# Redesigning a nanobody against an AraC-like DNA-binding protein

The target was an AraC-like DNA-binding protein from Actinomycetes, possibly a single domain of it: MHEDPARRWTVAALAAEAGMSRAAFAARFTGLVGEPPLTYLTGWRMALGADLLRDTDMTVAAVARTVGYEDPFAFSVAFKRARGVSPSGWRRVR

The starting nanobody, numbered sequentially along its chain, was: QVQLVESGGGLVQAGGSLKVSCAASGRTFSYLQVAWFRQAPGKEREFVSGINAFGITNYADSVKGRFTISRDNTKNTVSLQMDSLKPEDTAVYYCAAAFRPGGGYFSASAYDYWGQGTQVTVSS

Modelled complex:
Amino acid sequence: MHEDPARRWTVAALAAEAGMSRAAFAARFTGLVGEPPLTYLTGWRMALGADLLRDTDMTVAAVARTVGYEDPFAFSVAFKRARGVSPSGWRRVR
Amino acid sequence: QVQLVESGGGLVQAGGSLKVSCAASGRTFSYLQVAWFRQAPGKEREFVSGINAFGITNYADSVKGRFTISRDNTKNTVSLQMDSLKPEDTAVYYCAAAFRPGGGYFSASAYDYWGQGTQVTVSS
């Protein structure tokens, strides 16, 4: 059974692609972007999730997996915190 | 969900240039990591170049300095400018994509969406 690398991407993976240690990458990223890499990645995942929910017929579980959440309920909690409404509610509002 | 369509392949003389493009469907393009792979007759598919959602690029050693990958999020396209082409560059070029910010450029198994390919032929 093989893991999907897209679902496992992390600060470490981004650092490796940039040719830097994790610590060096995080410090440089925060200096350039203005927020820590993990905070930024969470925002990126929520934005992608929001767009997938409205742009496709994907289930909430499929969206969660696509943005890198193993647990669909954890995704739904994080999504509601970020957007103020559940994934299902977000899809219905057009 | 994501459909990818390559264009721009063709026949070109050695030393010439060619630009291949990959157009993606939908409004989620800016979140995609996109890569070009190529496959010559009798060979395994190999990584050529990739670009992540943040615009960070990577290249196979065999194409560094000759090929340039770029993305245009307003047109939903990724392009590969191929300069100083050699007969060894002859292959079907495939566009591949996955939703992630980066990492794993080199492995074809890391990509969920694939185009049908476009033929590039470099004559000697």

Nothing was measured in the lab, so every structure and every effect on binding here is a model's prediction.

## R27S

Against the starting nanobody, the R27S variant tied on predicted affinity. The binder's R27, in CDR1, had formed a salt bridge and a backbone hydrogen bond with the target's D55. Serine cannot supply that charge pairing, so the tie suggested it was not essential, although the variant could not be placed reliably. The starting sequence remained the working design.

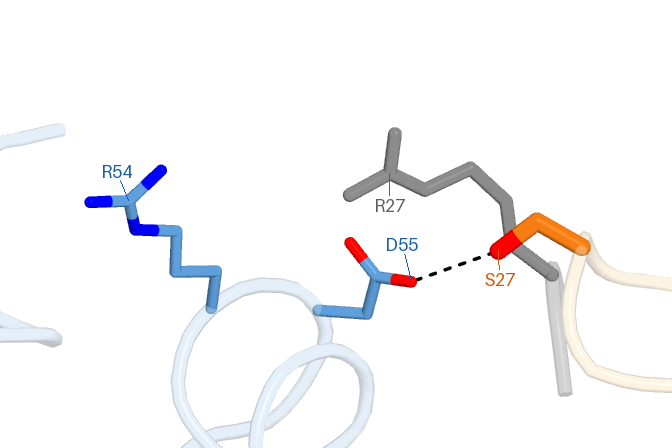
R27S near R54 and D55, with the old side chain in gray, the new one in orange and target residues in blue. Each close-up shows one of several predicted models, with close polar atoms joined by dashes; the text goes by what most predictions agree on, which may be fewer bonds.

## F99S and R100W

Under F99S and R100W together, predicted binding was worse. In CDR3, F99 had rested against the target's L48 and T66, and R100 against its W9. The model found no convincing arrangement for the variant. Trading a greasy ring for a small hydroxyl could have been costly, but so could adding a bulky indole next door. Both were dropped.

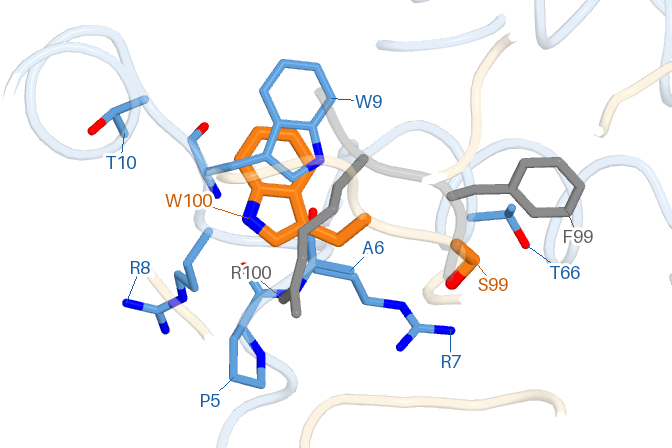
F99S and R100W laid onto the earlier pose, near the target's W9 and T66.

## F99N

For the F99N variant, the modelled strength of binding shrank, and F99 stayed. This design isolated position 99, though its pose was also uncertain. Asparagine, like serine, is smaller and more polar than phenylalanine, so the likely lesson was that the target's L48 and T66 needed a sizeable nonpolar partner.

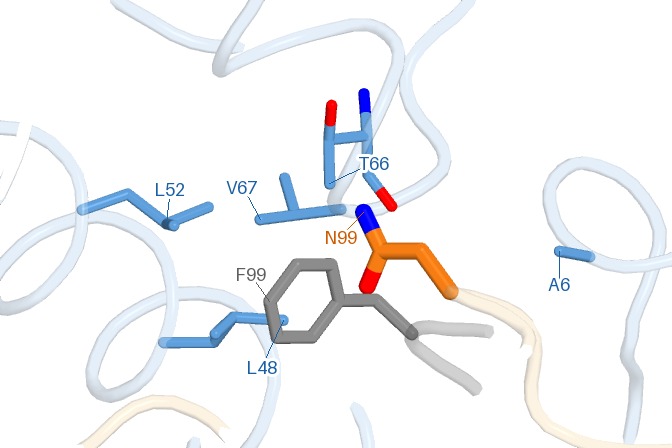
F99N laid onto the earlier pose, near the target's L48, L52 and T66.

## D112E

The D112E variant was predicted to bind about as well as the working design. Neither acid made a lasting contact with the target from this CDR3 position. Lengthening the side chain by one carbon while preserving its charge apparently changed little, and D112 was retained.

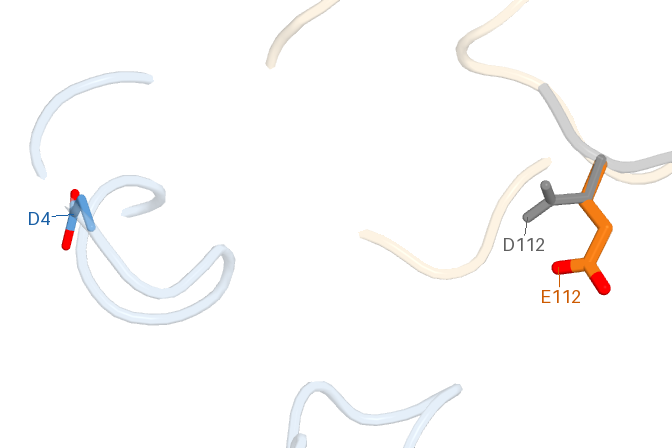
D112E beside the target's D4.

## Y31L

Against the working design, the Y31L variant lost on predicted affinity and was set aside. Y31, in CDR1, had lain along the target's helical W44, A47, L48 and D51, hydrogen bonding to D51 and to the backbone of A47. The variant's placement was unclear, but leucine lacks both the flat ring and the hydroxyl that probably suited this partly polar surface.

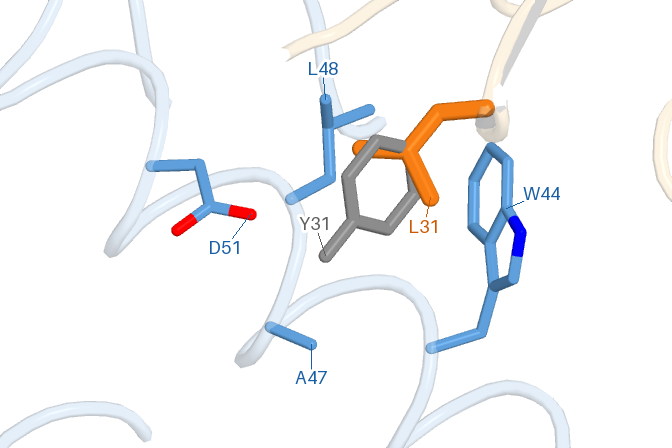
Y31L laid onto the earlier pose, beside the target's W44, A47, L48 and D51.

## R27Y and A110M

With R27Y and A110M, binding was computed to be worse, and neither was kept. Tyrosine removed the charge that had paired with the target's D55, while methionine enlarged a CDR3 residue that had only grazed its P5. No dependable pose emerged. Since R27S had been tolerated, the lost charge alone seemed a poor explanation; added bulk at either position may have mattered.

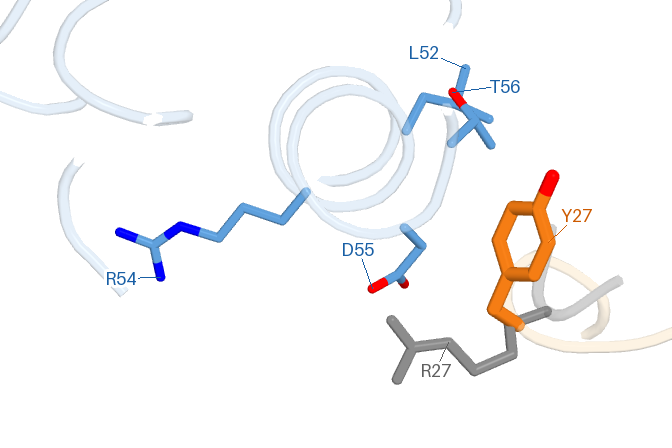
R27Y near the target's L52, R54, D55 and T56.

## T28L

For the T28L variant, the predicted strength of binding grew. The CDR1 threonine had touched the target's L48 and L52, whereas leucine lay against D51 and L52. R27 lost its backbone hydrogen bond to D55, but in CDR2, A53 reached the target's W44 and F54 reached L41 and W44. A longer nonpolar side chain may have seated the nanobody better along the helix. T28L entered the working design.

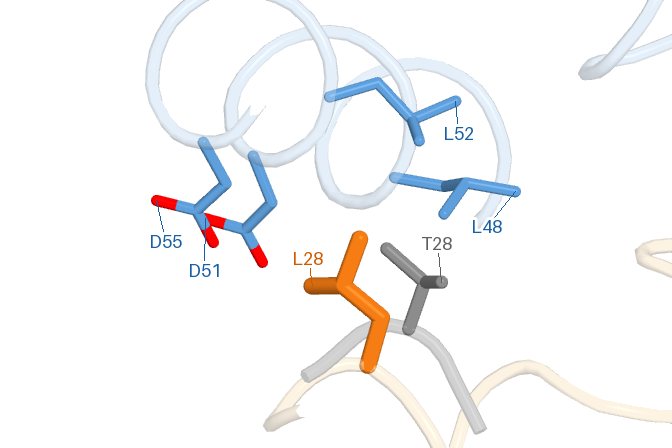
T28L among the target's L48, D51, L52 and D55.

## Y105R

The Y105R variant was expected to bind about equally well. Arginine preserved this CDR3 position's contact with the target's E17 and added a salt bridge. Such pairs often yield little when exposed, because both charges must give up favorable interactions with water, and that may have happened here. Y105 stayed.

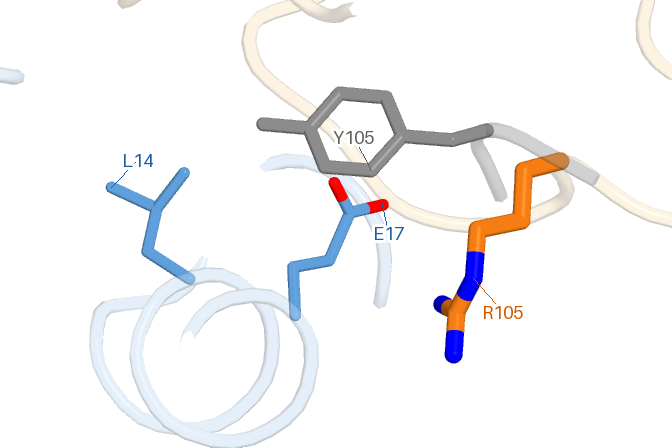
Y105R near the target's L14 and E17.

## G102W and G104H

Against the working design, the variant with G102W and G104H won on predicted affinity. G102, in CDR3, had only brushed the target's W9 and L14. Tryptophan spread across both and onto F29, P37, Y40 and L41, a hydrophobic patch well suited to a large ring. H104 made no steady contact, giving up the glycine's backbone hydrogen bond to the target's E17.

The binder's F54 moved from L41 and W44 to F29 and V33, A53 left W44, and F99 picked it up. The contacts pointed to tryptophan as the source of the gain, though this design could not separate the substitutions. Both were carried forward.

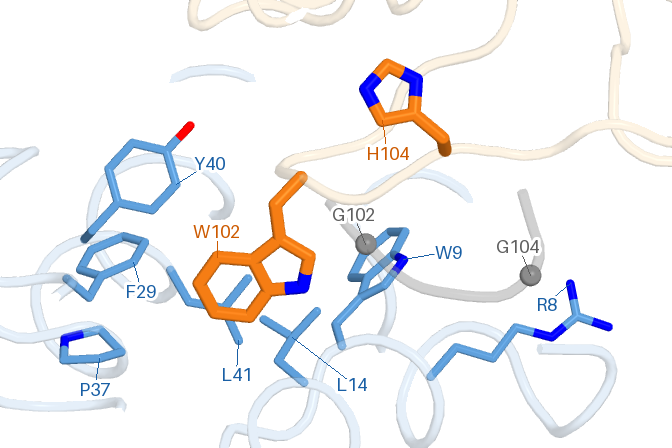
G102W and G104H, with the target's W9, L14, F29, P37, Y40 and L41.

## R100K and P101F

Under R100K and P101F, modelled binding was worse. R100 had leaned on the target's W9, while lysine merely skimmed W44. P101 had sat against W9, L41 and W44; phenylalanine left W9 and extended to L14, F29 and Y40. The whole pose shifted, moving the binder's W102 off W9 and P37 toward A18 and F25. The new ring may have competed with W102 for the same patch. Neither substitution was adopted.

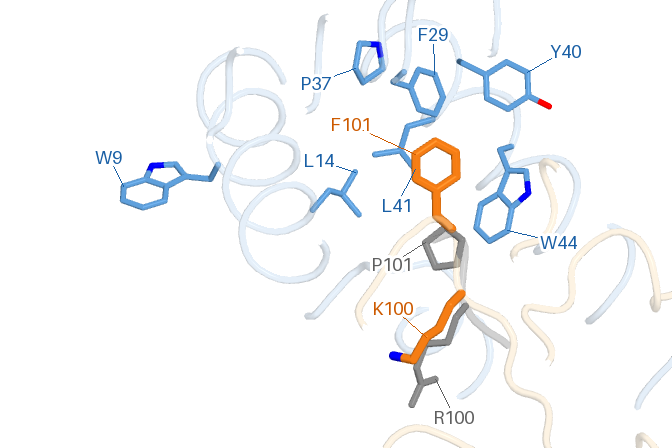
R100K and P101F near the target's W9, L14, F29, Y40, L41 and W44.

## G103R

For the G103R variant, the computed strength of binding shrank sharply, so glycine stayed. G103 had made no stable target contact, and the variant could not be positioned with confidence, leaving the contacts unable to explain the drop. Glycine permits tight spacing and unusual backbone angles, and CDR3 may have needed either right beside W102.

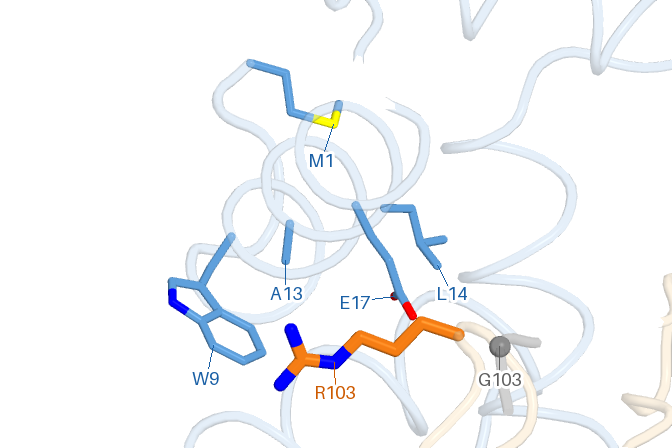
G103R near the target's W9, A13, L14 and E17.

## F54L

The F54L variant was predicted to bind better and became the working design. In CDR2, leucine met the same target residues as phenylalanine had: F29, V33 and Y40. The contacts therefore did not explain the gain. Perhaps a smaller hydrophobic side chain fitted more comfortably now that the binder's W102 also occupied F29 and Y40.

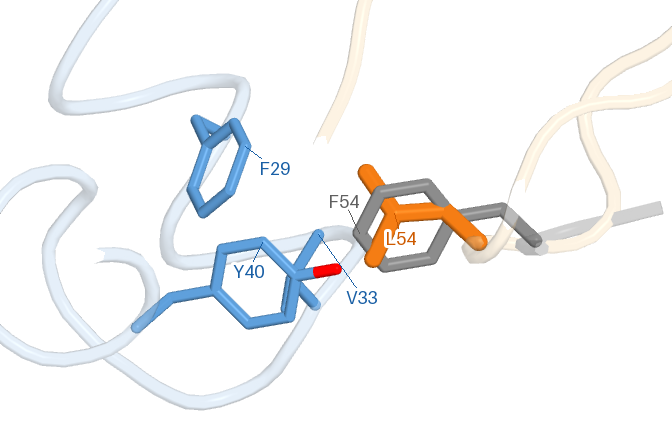
F54L against the target's F29, V33 and Y40.

## W102K

Against the working design, the W102K variant lost heavily on predicted affinity and was discarded. Tryptophan had covered the target's W9, L14, F29, P37, Y40 and L41, and without it the model settled on no trustworthy pose. A slender, charged lysine was presumably a poor match for that broad, oily surface. This single substitution supported a central role for W102.

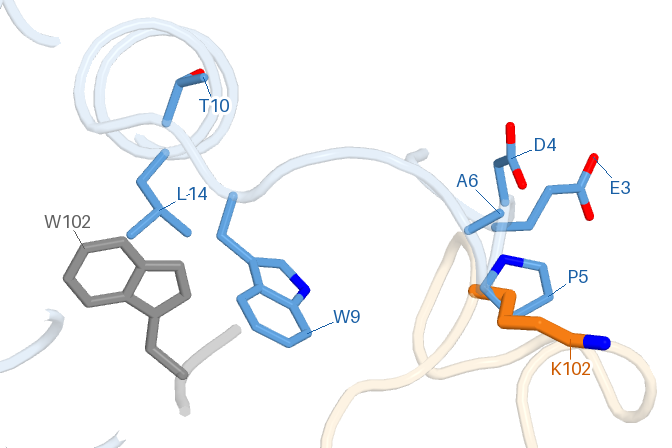
W102K laid onto the earlier pose, near the target's W9, T10 and L14.

## L28R

Under L28R, predicted binding was worse. Arginine kept leucine's contacts with the target's D51 and L52, added L48 and formed a salt bridge with D55. However, the binder's Y31 no longer nestled against D51. The long, charged side chain may have disturbed that neighbor more than its own contacts could repay. L28 remained.

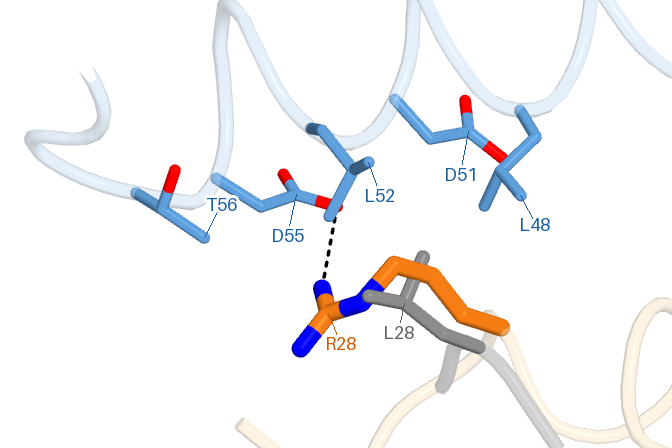
L28R among the target's L48, D51, L52, D55 and T56.

## V34M and Y105K

For the variant with V34M and Y105K, the modelled strength of binding grew, and both joined the working design. Position 34, in CDR1, had no consistent target contact before or after. Y105 had by then been hydrogen bonding to the target's W9, and lysine gave this up without a steady replacement. The binder's L28 also left L52, and R100 left W9. These contacts did not account for the improvement, and neither substitution could be credited alone.

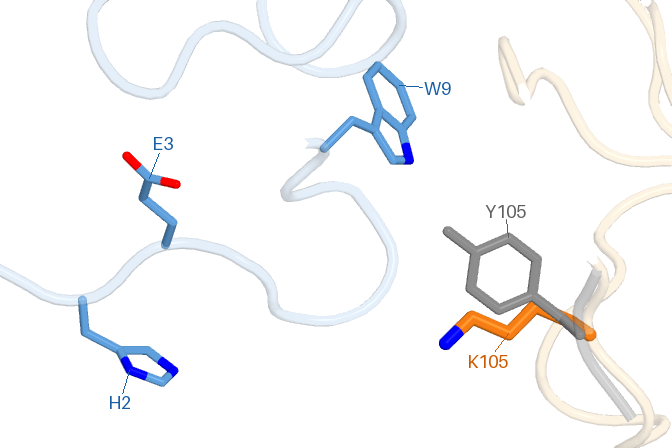
Y105K near the target's H2, E3 and W9.

## L54W

The L54W variant was expected to bind far worse and was not kept. Tryptophan stayed against the target's V33 and Y40 but lost F29. Elsewhere, the binder's L28 regained L52 and K105 formed a salt bridge with E17, without rescuing the design. With leucine ahead of both aromatic residues, the space at position 54 appeared too tight for large rings.

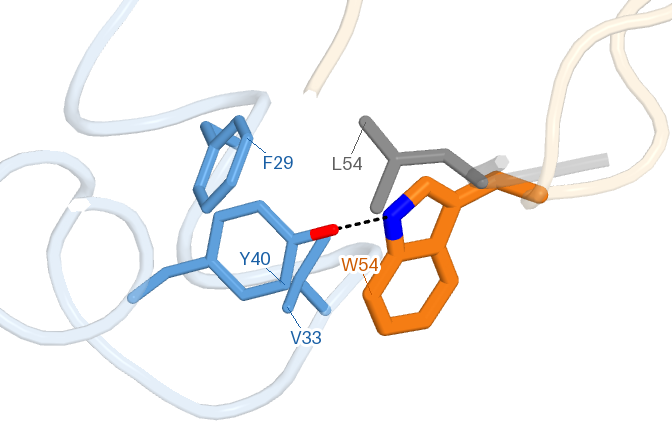
L54W beside the target's F29, V33 and Y40.

## L28F and G103A

Against the working design, the variant with L28F and G103A lost badly on predicted affinity. Phenylalanine extended position 28's reach from the target's D51 to L52, D55 and T56. Position 103 went from grazing L14 to grazing E17, and K105 gained a backbone hydrogen bond to E17.

Meanwhile, the binder's F99 lost W44, W102 lost W9, and P101 lost a backbone hydrogen bond to Y40. This disruption of CDR3 fitted a need for glycine at 103, as G103R had suggested, but the bulkier residue at 28 could also have contributed. Both were dropped.

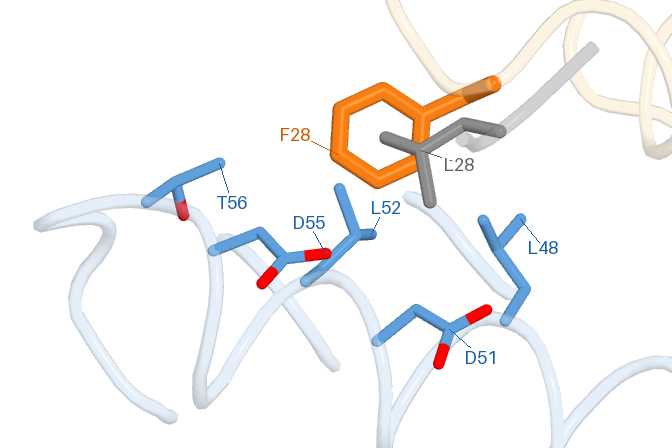
L28F near the target's D51, L52, D55 and T56.

## F99Y and P101M

Under F99Y and P101M, computed binding was far worse, and the working design stood. Tyrosine kept the target's L48 and T66 but exchanged W44 for L52. Methionine touched Y40, L41 and W44, but lost proline's contact with W9 and its backbone hydrogen bond to Y40. The binder's L54 also came away from F29, V33 and Y40. Proline's rigidity may have held CDR3 in shape, though the added hydroxyl at 99 could have shared the blame.

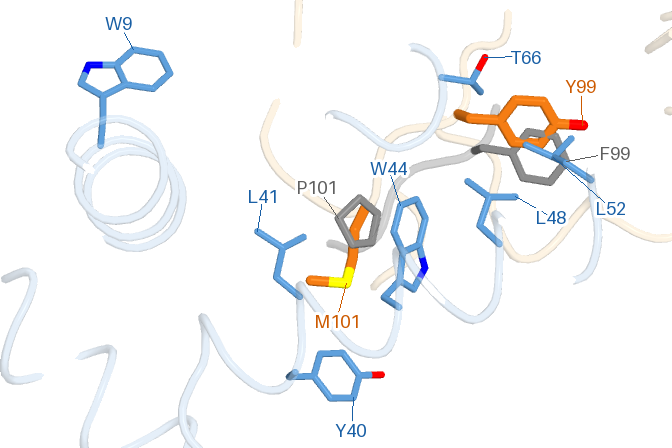
F99Y and P101M with the target's W9, Y40, L41, W44, L48, L52 and T66.

## What this target wants from a binder

The best design combined T28L, V34M, F54L, G102W, G104H and Y105K. It had a confidently modelled interface and was predicted to bind far better than the starting nanobody.

Its sequence was: QVQLVESGGGLVQAGGSLKVSCAASGRLFSYLQMAWFRQAPGKEREFVSGINALGITNYADSVKGRFTISRDNTKNTVSLQMDSLKPEDTAVYYCAAAFRPWGHKFSASAYDYWGQGTQVTVSS

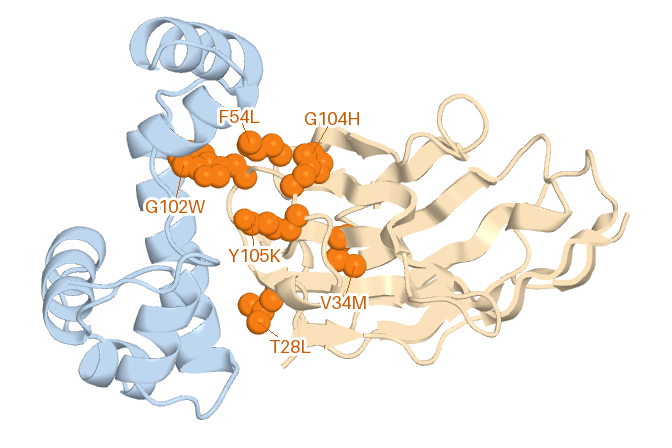
The final complex, with the target in pale blue, the binder in pale orange and side chains that differ from the start as orange spheres.

The predictions favored hydrophobic coverage centered on CDR3. Position 102 suited a large aromatic, with tryptophan spanning the target's W9, L14, F29, P37, Y40 and L41. Phenylalanine at 99 covered W44, L48 and T66. Proline at 101 met W9, L41 and W44 and hydrogen bonded to Y40, although it was only ever replaced alongside another substitution.

Outside CDR3, the model favored tyrosine at 31, whose ring and hydrogen bonds matched the target's surface from W44 to D51. Medium-sized leucines did best at 28, beside D51, and at 54, against F29, V33 and Y40. The binder's R27 and D112 ended in salt bridges with the target's D55 and R7, though both had tolerated an earlier substitution.

The predictions argued against small polar residues at 99, lysine at 102, leucine at 31, large rings at 54, arginine at 28 and replacing the glycine at 103. New salt bridges brought no reliable benefit, and extra contacts at one position tended not to pay when they came with lost contacts at Y31, L54 or the 99–102 stretch of CDR3.